Target, a bacterial polymerase nucleotidyl transferase domain-containing protein: MKTSLKTKEKTALAEFVSKVKRSLGKDLVSLHLFGSKARSASQKGSDVDVLVVVSRFSADIKNAVIDIAFDVNLKFDVYISPRVVPARIFSARVWRITPFVQNIRRESIPL

Starting design, a 92-residue minibinder: GVLLSRDELKDAKERVKERVRKVLEERGASGDQVAEIMEILDVLYEMLMEAGVYDAETFFRYLFEPLEEDEEYRDAFEKIKDEELERVKRLQ

The predicted pose of the binder on its target:
Amino acid sequence: MKTSLKTKEKTALAEFVSKVKRSLGKDLVSLHLFGSKARSASQKGSDVDVLVVVSRFSADIKNAVIDIAFDVNLKFDVYISPRVVPARIFSARVWRITPFVQNIRRESIPL
Amino acid sequence: GVLLSRDELKDAKERVKERVRKVLEERGASGDQVAEIMEILDVLYEMLMEAGVYDAETFFRYLFEPLEEDEEYRDAFEKIKDEELERVKRLQ
Repeated sequence: MKTSLKTKEKTALAEFVSKVKRSLGKDLVSLHLFGSKARSASQKGSDVDVLVVVSRFSADIKNAVIDIAFDVNLKFDVYISPRVVPARIFSARVWRITPFVQNIRRESIPL
Repeated sequence: GVLLSRDELKDAKERVKERVRKVLEERGASGDQVAEIMEILDVLYEMLMEAGVYDAETFFRYLFEPLEEDEEYRDAFEKIKDEELERVKRLQ
């Protein structure tokens, strides 16, 4: 699978992934790059969209992910846009039928 | 099947949230657990509207499926699902 990430976006994404894994520990289920950056076709200025699947869906988890993204975005001058989703929704039938997920399934890249 | 308007589905989701909250509180769920389930129901509703699910039976089935892993509350949640589905069917 081919991405349209710039070099600084790849570096920033690697740091984001590393920090999220350390911060969330066992509460993290999976990470996925999706959206336009996961495709061969790129648009300048588009976000780096990251799906963050979690086993515990709470304010502290969501805030930790947002804070890590903010710090990485500032450090590398990039636009990582995380979306935090509960694992119980990610594994459910409803996940499979939404337009959002159908685009993710076609385009997403495990991280 | 019974089709509901977007407003009717929003009202149904709010009724479900109220009844689920009461069950959770009555059975001693923590404030964090209650808050989590309320947010999950809101996310499910938004996903169902994006997917164009206006069929009442399908809506309630998908709304409650992710809650099935909460085994402690499963019987009470199933009762809420069945009663709220029957309620909207009677309004037709």

The site combined a largely nonpolar surface of the target (Phe57, Pro86, Ile89, Val94, Trp95, Ile97 and Thr98) with its basic residues Lys62, Arg88 and Arg93. The starting binder met it with helix 2, helix 3 and the loop that follows. All structures and changes in binding were computed, and none was confirmed experimentally. Each variant carried replacements in the binder and was compared with the parent, the best design up to that point.

With I37F+L48E, the binder's predicted hold on the target loosened greatly. Both positions lay in helix 2, where Ile37 had only grazed target Arg88 and Leu48 had rested against target Val94. The variant could not be placed reliably on the target. A carboxylate beside a nonpolar valine may have been costly, but its effect could not be separated from that of the bulkier Phe37.

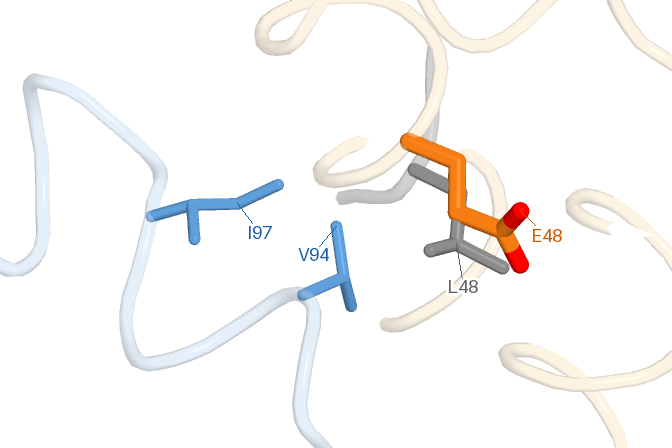
Close-up of L48E with target Val94 and Ile97, showing, as in all close-ups, the old side chain in gray, the new one in orange and target residues in blue. Dashes in these pictures mark polar contacts in a single prediction; the text goes by what most predictions agree on, which may be fewer bonds.

Turning to E65D, this replacement was predicted to help binding. In helix 3, Glu65 had contacted target Arg93 and hydrogen-bonded to its backbone. Asp65 bonded to the backbone of target Arg93, Val94 and Trp95 and lay against Ala92, Val94 and Trp95. The shorter side chain probably positioned its carboxylate better for the backbone amides where this target loop enters a helix. Helix 2 of the binder also exchanged several contacts with target Ile89 for others with Val85, Pro86 and Trp95. This variant became the parent.

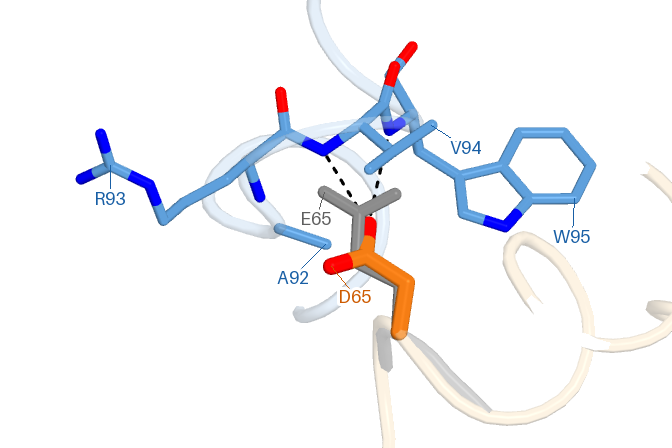
Close-up of E65D with target Ala92, Arg93, Val94 and Trp95, the old binder laid onto the new pose.

E39G+P66I was of note for a severe predicted impairment of binding. Glu39, in helix 2, had lain against target Phe57 and formed a salt bridge with target Lys62; glycine lost the bridge and hardly reached the ring. In helix 3, Ile66 touched target Ile89 and Ala92 but lacked the contacts of Pro66 with Arg88 and Trp95, including a backbone hydrogen bond to Arg88. Binder Glu36 also lost its bond to the target Phe57 backbone. Glycine may have weakened both the helix and this end of the interface, although it was not tested alone.

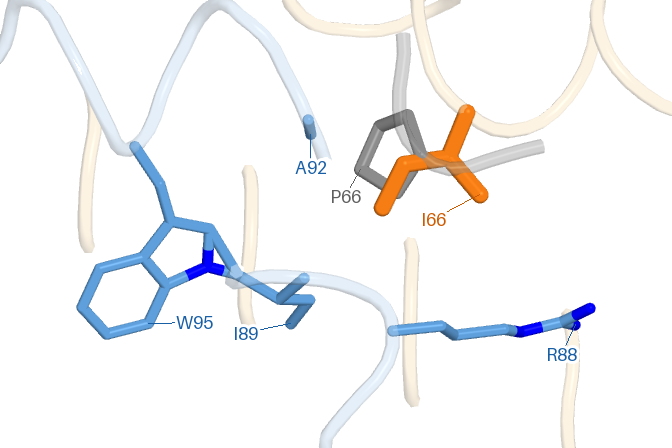
Close-up of P66I with target Arg88, Ile89, Ala92 and Trp95.

The Y62L+P66I variant was expected to bind far less tightly than the parent. Tyr62, in helix 3, had covered target Val94, Trp95 and Thr98, with a backbone hydrogen bond to Trp95, whereas Leu62 only brushed Val94 and Ile97. Ile66 kept the backbone bond to target Arg88. The binder moved, however, and its Glu36, Ile40 and Val43 lost contacts with target Phe57. In this background, the smaller residue at position 62 may have left the binder poorly seated.

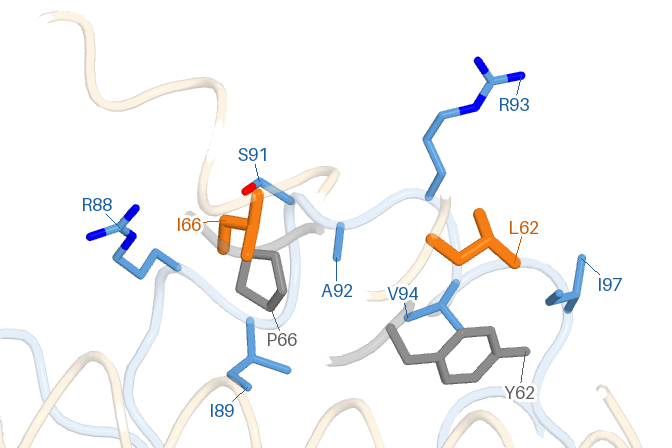
Close-up of Y62L+P66I with target Arg88, Ile89, Ala92, Val94 and Ile97.

The L44A+Y62L pair sharply reduced predicted affinity. Ala44, in helix 2, still touched target Trp95 as leucine had, but Leu62 retained only the contact with target Val94. The binder again shifted away from target Phe57, and its Glu36 paired with target Arg88 instead. Shrinking two side chains next to the same tryptophan may have removed too much support.

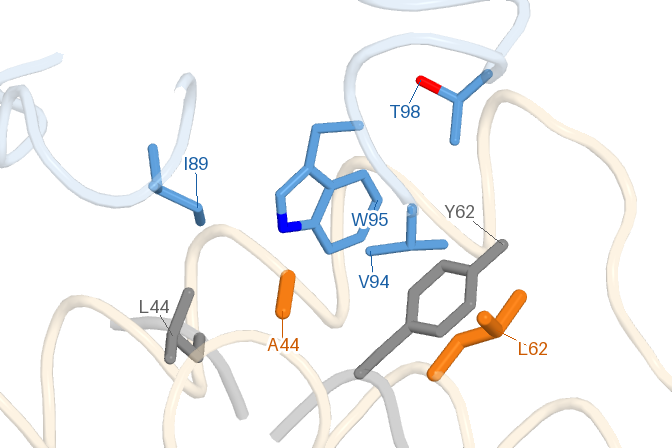
Close-up of L44A+Y62L with target Ile89, Val94, Trp95 and Thr98.

L44A+P66I was evaluated next, and the prediction for binding was favorable. Ala44 remained against target Trp95. Ile66 preserved the backbone bond to target Arg88 and the contacts with Arg88 and Trp95, and reached Ile89 in place of Ala92. Binder Glu68 gained a contact with target Ala92 and a bond to the Arg93 backbone, which Asp65 gave up. Each replacement had fared badly with other partners, so the benefit appeared to depend on the combination, perhaps because alanine left room for isoleucine. Both were carried into the new parent.

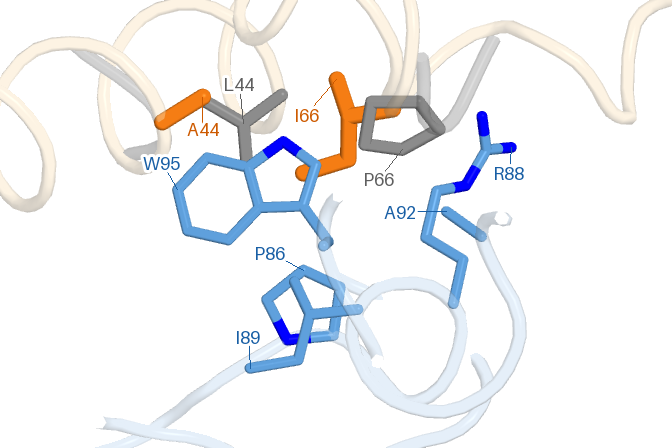
Close-up of L44A+P66I with target Pro86, Arg88, Ile89, Ala92 and Trp95.

With I40T+E69V, the modelled grip on the target slackened greatly, and no dependable binding arrangement emerged. Ile40, in helix 2, had fitted against target Phe57, Pro86 and Arg88, while Glu69, in the loop, had formed a salt bridge with Arg88. Threonine offers less nonpolar surface and valine carries no charge, so either replacement could have been responsible.

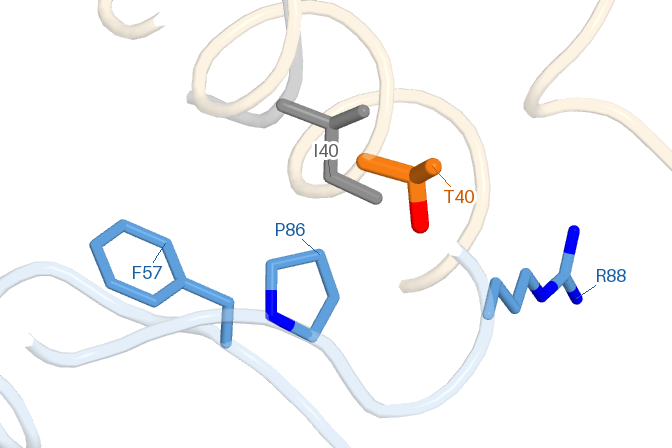
Close-up of I40T with target Phe57, Pro86 and Arg88.

Turning to E36M+E68D, the pair was predicted to hurt binding badly. In helix 2, methionine could not reproduce the hydrogen bond from Glu36 to the target Phe57 backbone and only skimmed Phe57 and Arg88. In the loop, Asp68 formed a salt bridge with target Arg93 in place of the backbone bond made by Glu68. Binder Ile40 lost target Phe57, and Asp65 lost its bond to target Trp95. The new charge pair apparently did not make up for these losses.

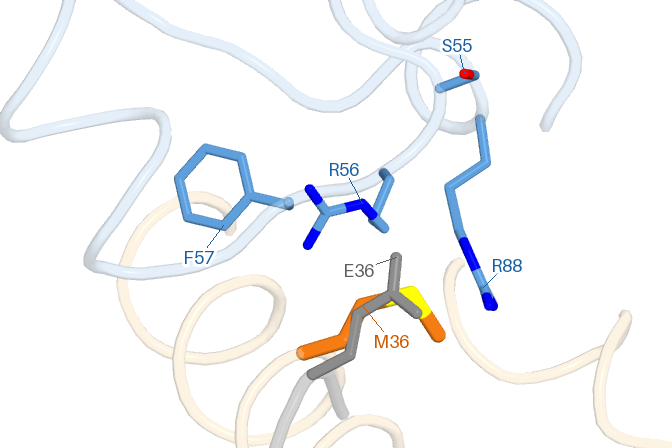
Close-up of E36M with target Ser55, Arg56, Phe57 and Arg88.

I40D+R61V was of note for a steep fall in predicted binding. Aspartate put a charge where Ile40 had met target Phe57, Pro86 and Arg88, and valine replaced a helix 3 arginine that had made only slight contact with target Val94. The complex could not be modelled with confidence. As with Thr40, a polar group on this largely nonpolar patch was a plausible cause, though neither was tested singly.

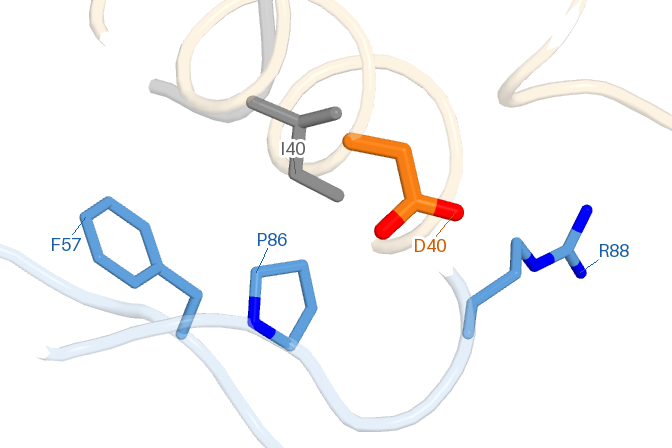
Close-up of I40D with target Phe57, Pro86 and Arg88.

The E39P variant was expected to bind much more weakly than the parent. Pro39 still touched target Phe57, but the salt bridge to target Lys62 disappeared, as did the contacts of binder Glu36 with Phe57. This single replacement showed that position 39 mattered in the model. Like glycine, proline both removes the charge and disfavors a helix, so the two explanations could not be distinguished.

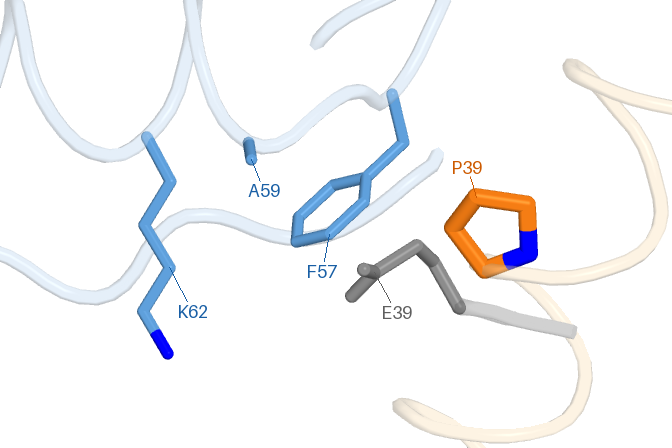
Close-up of E39P with target Phe57, Ala59 and Lys62.

The V43F+Y62L pair enhanced predicted affinity. In helix 2, Val43 had reached target Phe57 and Pro86, and the phenylalanine ring extended to Val85 and Ile89 as well, probably filling this nonpolar patch more completely. Leu62 gave up target Thr98 but, unlike in earlier variants, kept both Val94 and Trp95 and the backbone bond to Trp95. The ring may have steadied the binder enough to accommodate leucine, although the parent had also changed and neither replacement was isolated. This variant became the parent.

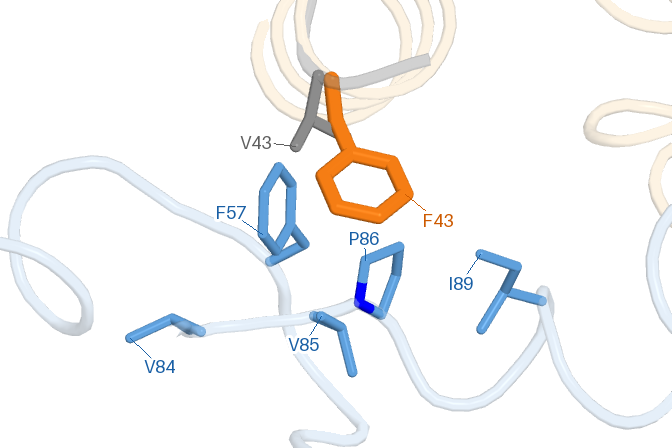
Close-up of V43F with target Phe57, Val84, Val85, Pro86 and Ile89.

E68I+E69M was evaluated for its effect on binding, and the prediction was strongly unfavorable. The two loop glutamates had supplied a hydrogen bond to the target Arg93 backbone and a salt bridge to target Arg88. Neither nonpolar successor maintained any contact with the target, and the binder slid off target Phe57. The acidic loop therefore seemed to help orient the whole interface.

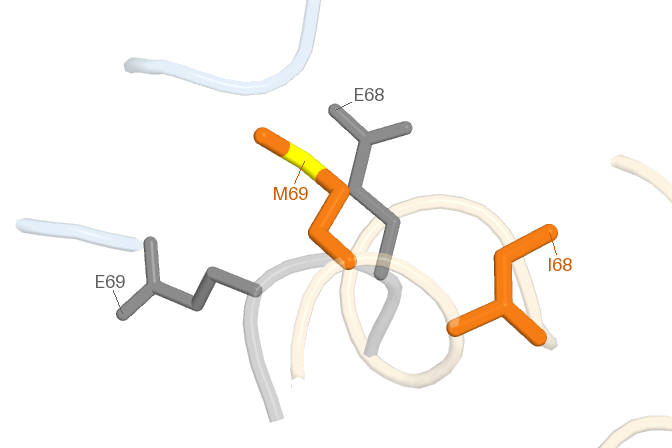
Close-up of E68I+E69M, the old binder laid onto the new pose, with no target residue near enough to be drawn.

With R61G, the predicted hold on the target was essentially unchanged. Arg61 had leaned on target Val94, and glycine made no lasting contact, suggesting that this interaction contributed little. By inference, Asp40 was the likelier source of the loss in I40D+R61V. The parent, with Arg61, was retained.

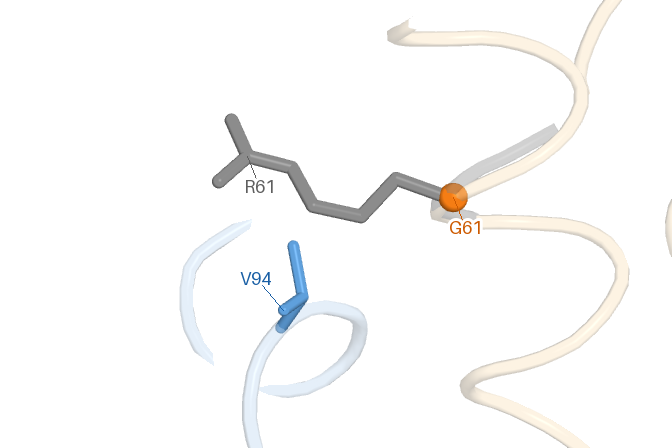
Close-up of R61G with target Val94.

Turning to L62I+D65Q, these helix 3 replacements were predicted to harm binding severely. Ile62 kept target Val94 but lost the contact and backbone bond that leucine had made with Trp95. Gln65 only grazed target Ala92 and Arg93, without the bonds of aspartate to the Val94 and Trp95 backbone. A longer, neutral side chain probably suited these amides poorly, and the branching of isoleucine close to the main chain may have added to the loss.

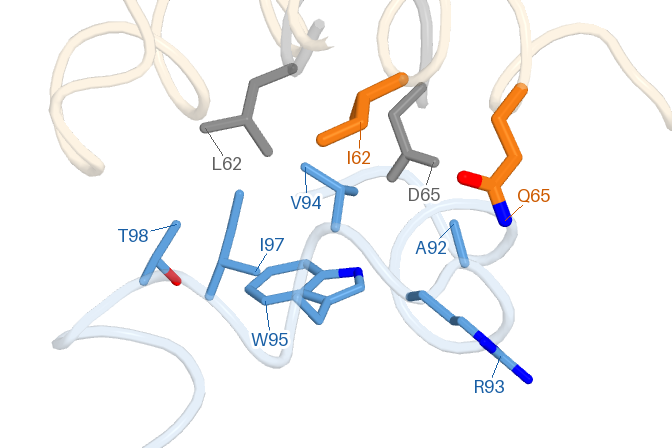
Close-up of L62I+D65Q with target Ala92, Arg93, Val94 and Trp95.

D65M+I66Y was of note for greatly impairing modelled binding. Met65 touched target Val94 but lacked the carboxylate that had bonded to the target backbone. Tyr66 lay against target Ile89 and Trp95, without the contact and backbone bond that isoleucine had made with Arg88. The binder was displaced from target Phe57. Added bulk apparently could not substitute for these polar anchors.

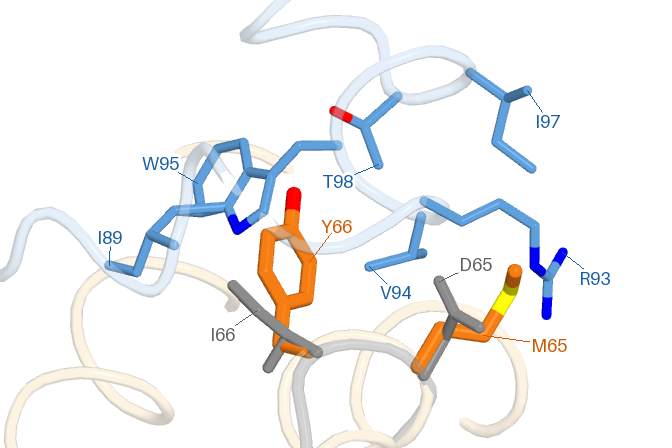
Close-up of D65M+I66Y with target Ile89, Arg93, Val94 and Trp95, the old binder laid onto the new pose.

The I66A+E68W variant was expected to bind far less tightly than the parent. Ala66 touched only target Ile89, losing Trp95 and Arg88 along with the backbone bond. Trp68 found no stable partner to replace the bond from Glu68 to the target Arg93 backbone. Alanine may have been too small to seat the end of helix 3, but both positions lost interactions.

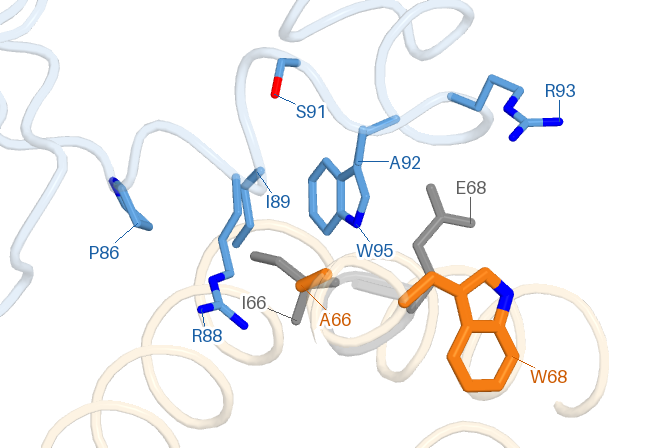
Close-up of I66A+E68W with target Arg88, Ile89, Arg93 and Trp95.

The I66A+D70Q pair greatly reduced predicted affinity, and the binder's position on the target was left uncertain. Ile66 and the loop residue Asp70 had both engaged target Arg88, the latter through a salt bridge that neutral glutamine cannot form. Weakening both approaches to this arginine may explain the result, without establishing which mattered more.

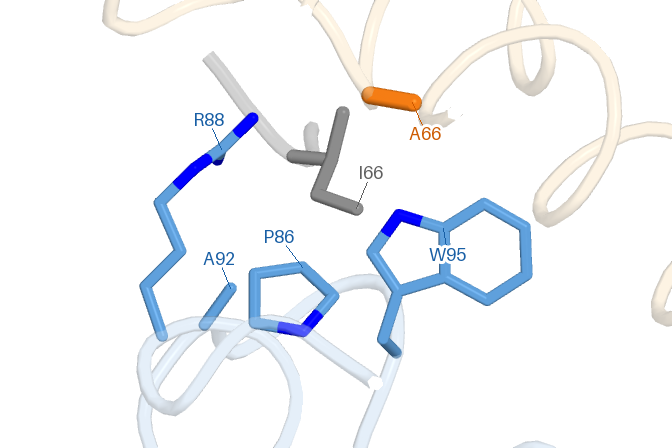
Close-up of I66A with target Pro86, Arg88, Ala92 and Trp95.

F43Y+M47F was evaluated next, and the prediction for binding was highly unfavorable. Tyr43 retained target Phe57, Val85 and Pro86 and exchanged Ile89 for Trp95. One turn along helix 2, Phe47 met target Trp95 and Phe100, as methionine had. These similar contacts did not explain so large a loss; a buried hydroxyl or crowding between the rings remained possibilities.

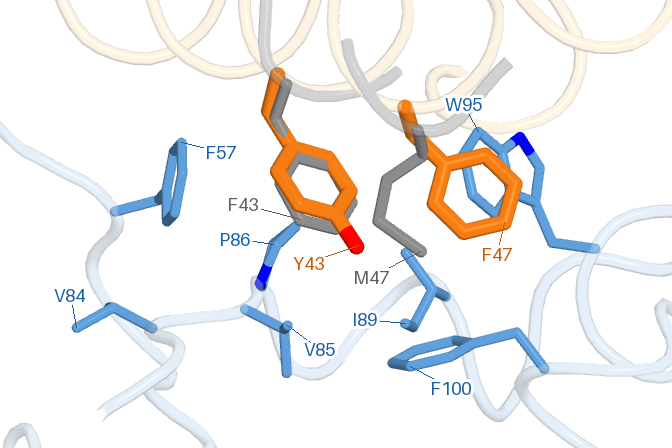
Close-up of F43Y+M47F with target Phe57, Val85, Pro86, Ile89, Trp95 and Phe100.

With F43H+E68Q, the computed hold on the target loosened greatly. His43 kept target Phe57 and Pro86 but no longer reached Val85 or Ile89, as might be expected of a smaller, more polar ring. Gln68 scarcely contacted target Arg93 and lost the bond to its backbone, which binder Asp65 took up. Binder Glu69 also traded its salt bridge with target Arg88 for a hydrogen bond to Ser91. Either replacement may have contributed.

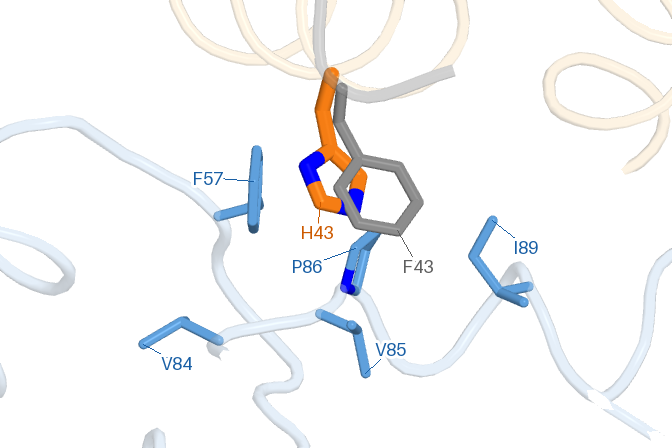
Close-up of F43H with target Phe57, Val84, Val85, Pro86 and Ile89.

The best design overall carried V43F+L44A+Y62L+E65D+P66I. It was predicted to bind far better than the starting design, and its interface was modelled with confidence.

Final design: GVLLSRDELKDAKERVKERVRKVLEERGASGDQVAEIMEILDFAYEMLMEAGVYDAETFFRLLFDILEEDEEYRDAFEKIKDEELERVKRLQ

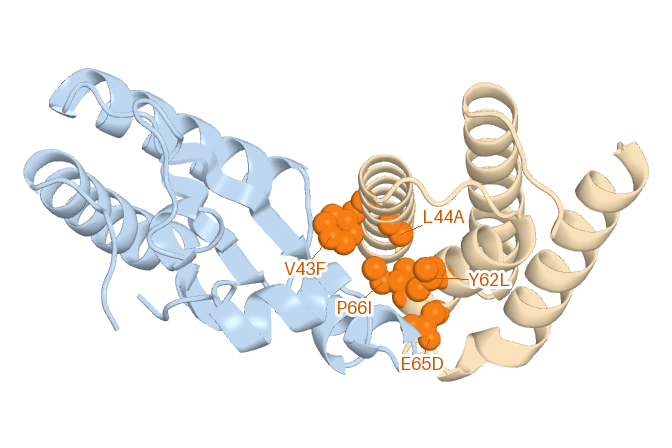
The final complex, with the target in pale blue, the binder in pale orange and side chains that differ from the start as orange spheres.

Taken together, the predictions favored a nonpolar center held in place by acidic residues. On binder helix 2, Ile40 and Phe43 covered the target surface around Phe57, Val85, Pro86 and Ile89, while Met47 and Leu48 met target Trp95. On helix 3, Leu62 and Ile66 also lay against Trp95. Ala44 and Ile66 were favorable as a pair, and Leu62 only alongside Phe43 in that background, so these choices should not be assumed to transfer singly.

The clearest single preference was for a short carboxylate at binder position 65, facing the backbone of target Val94 and Trp95. The predictions also favored keeping Glu36 at the target Phe57 backbone, Glu39 opposite target Lys62, Glu68 at the target Arg93 backbone, and Glu69 and Asp70 beside target Arg88. Binder Arg61 appeared dispensable.

Disfavored variants put polar groups at binder positions 40, 43 or 48, glycine or proline at 39, alanine or tyrosine at 66, or neutral residues in place of the acidic anchors. Most of these changes were tested in pairs, leaving individual blame uncertain. Loss of contact with target Phe57 recurred among the poorer designs, and the predictions favored a binder that held that residue while engaging Arg88 and Trp95.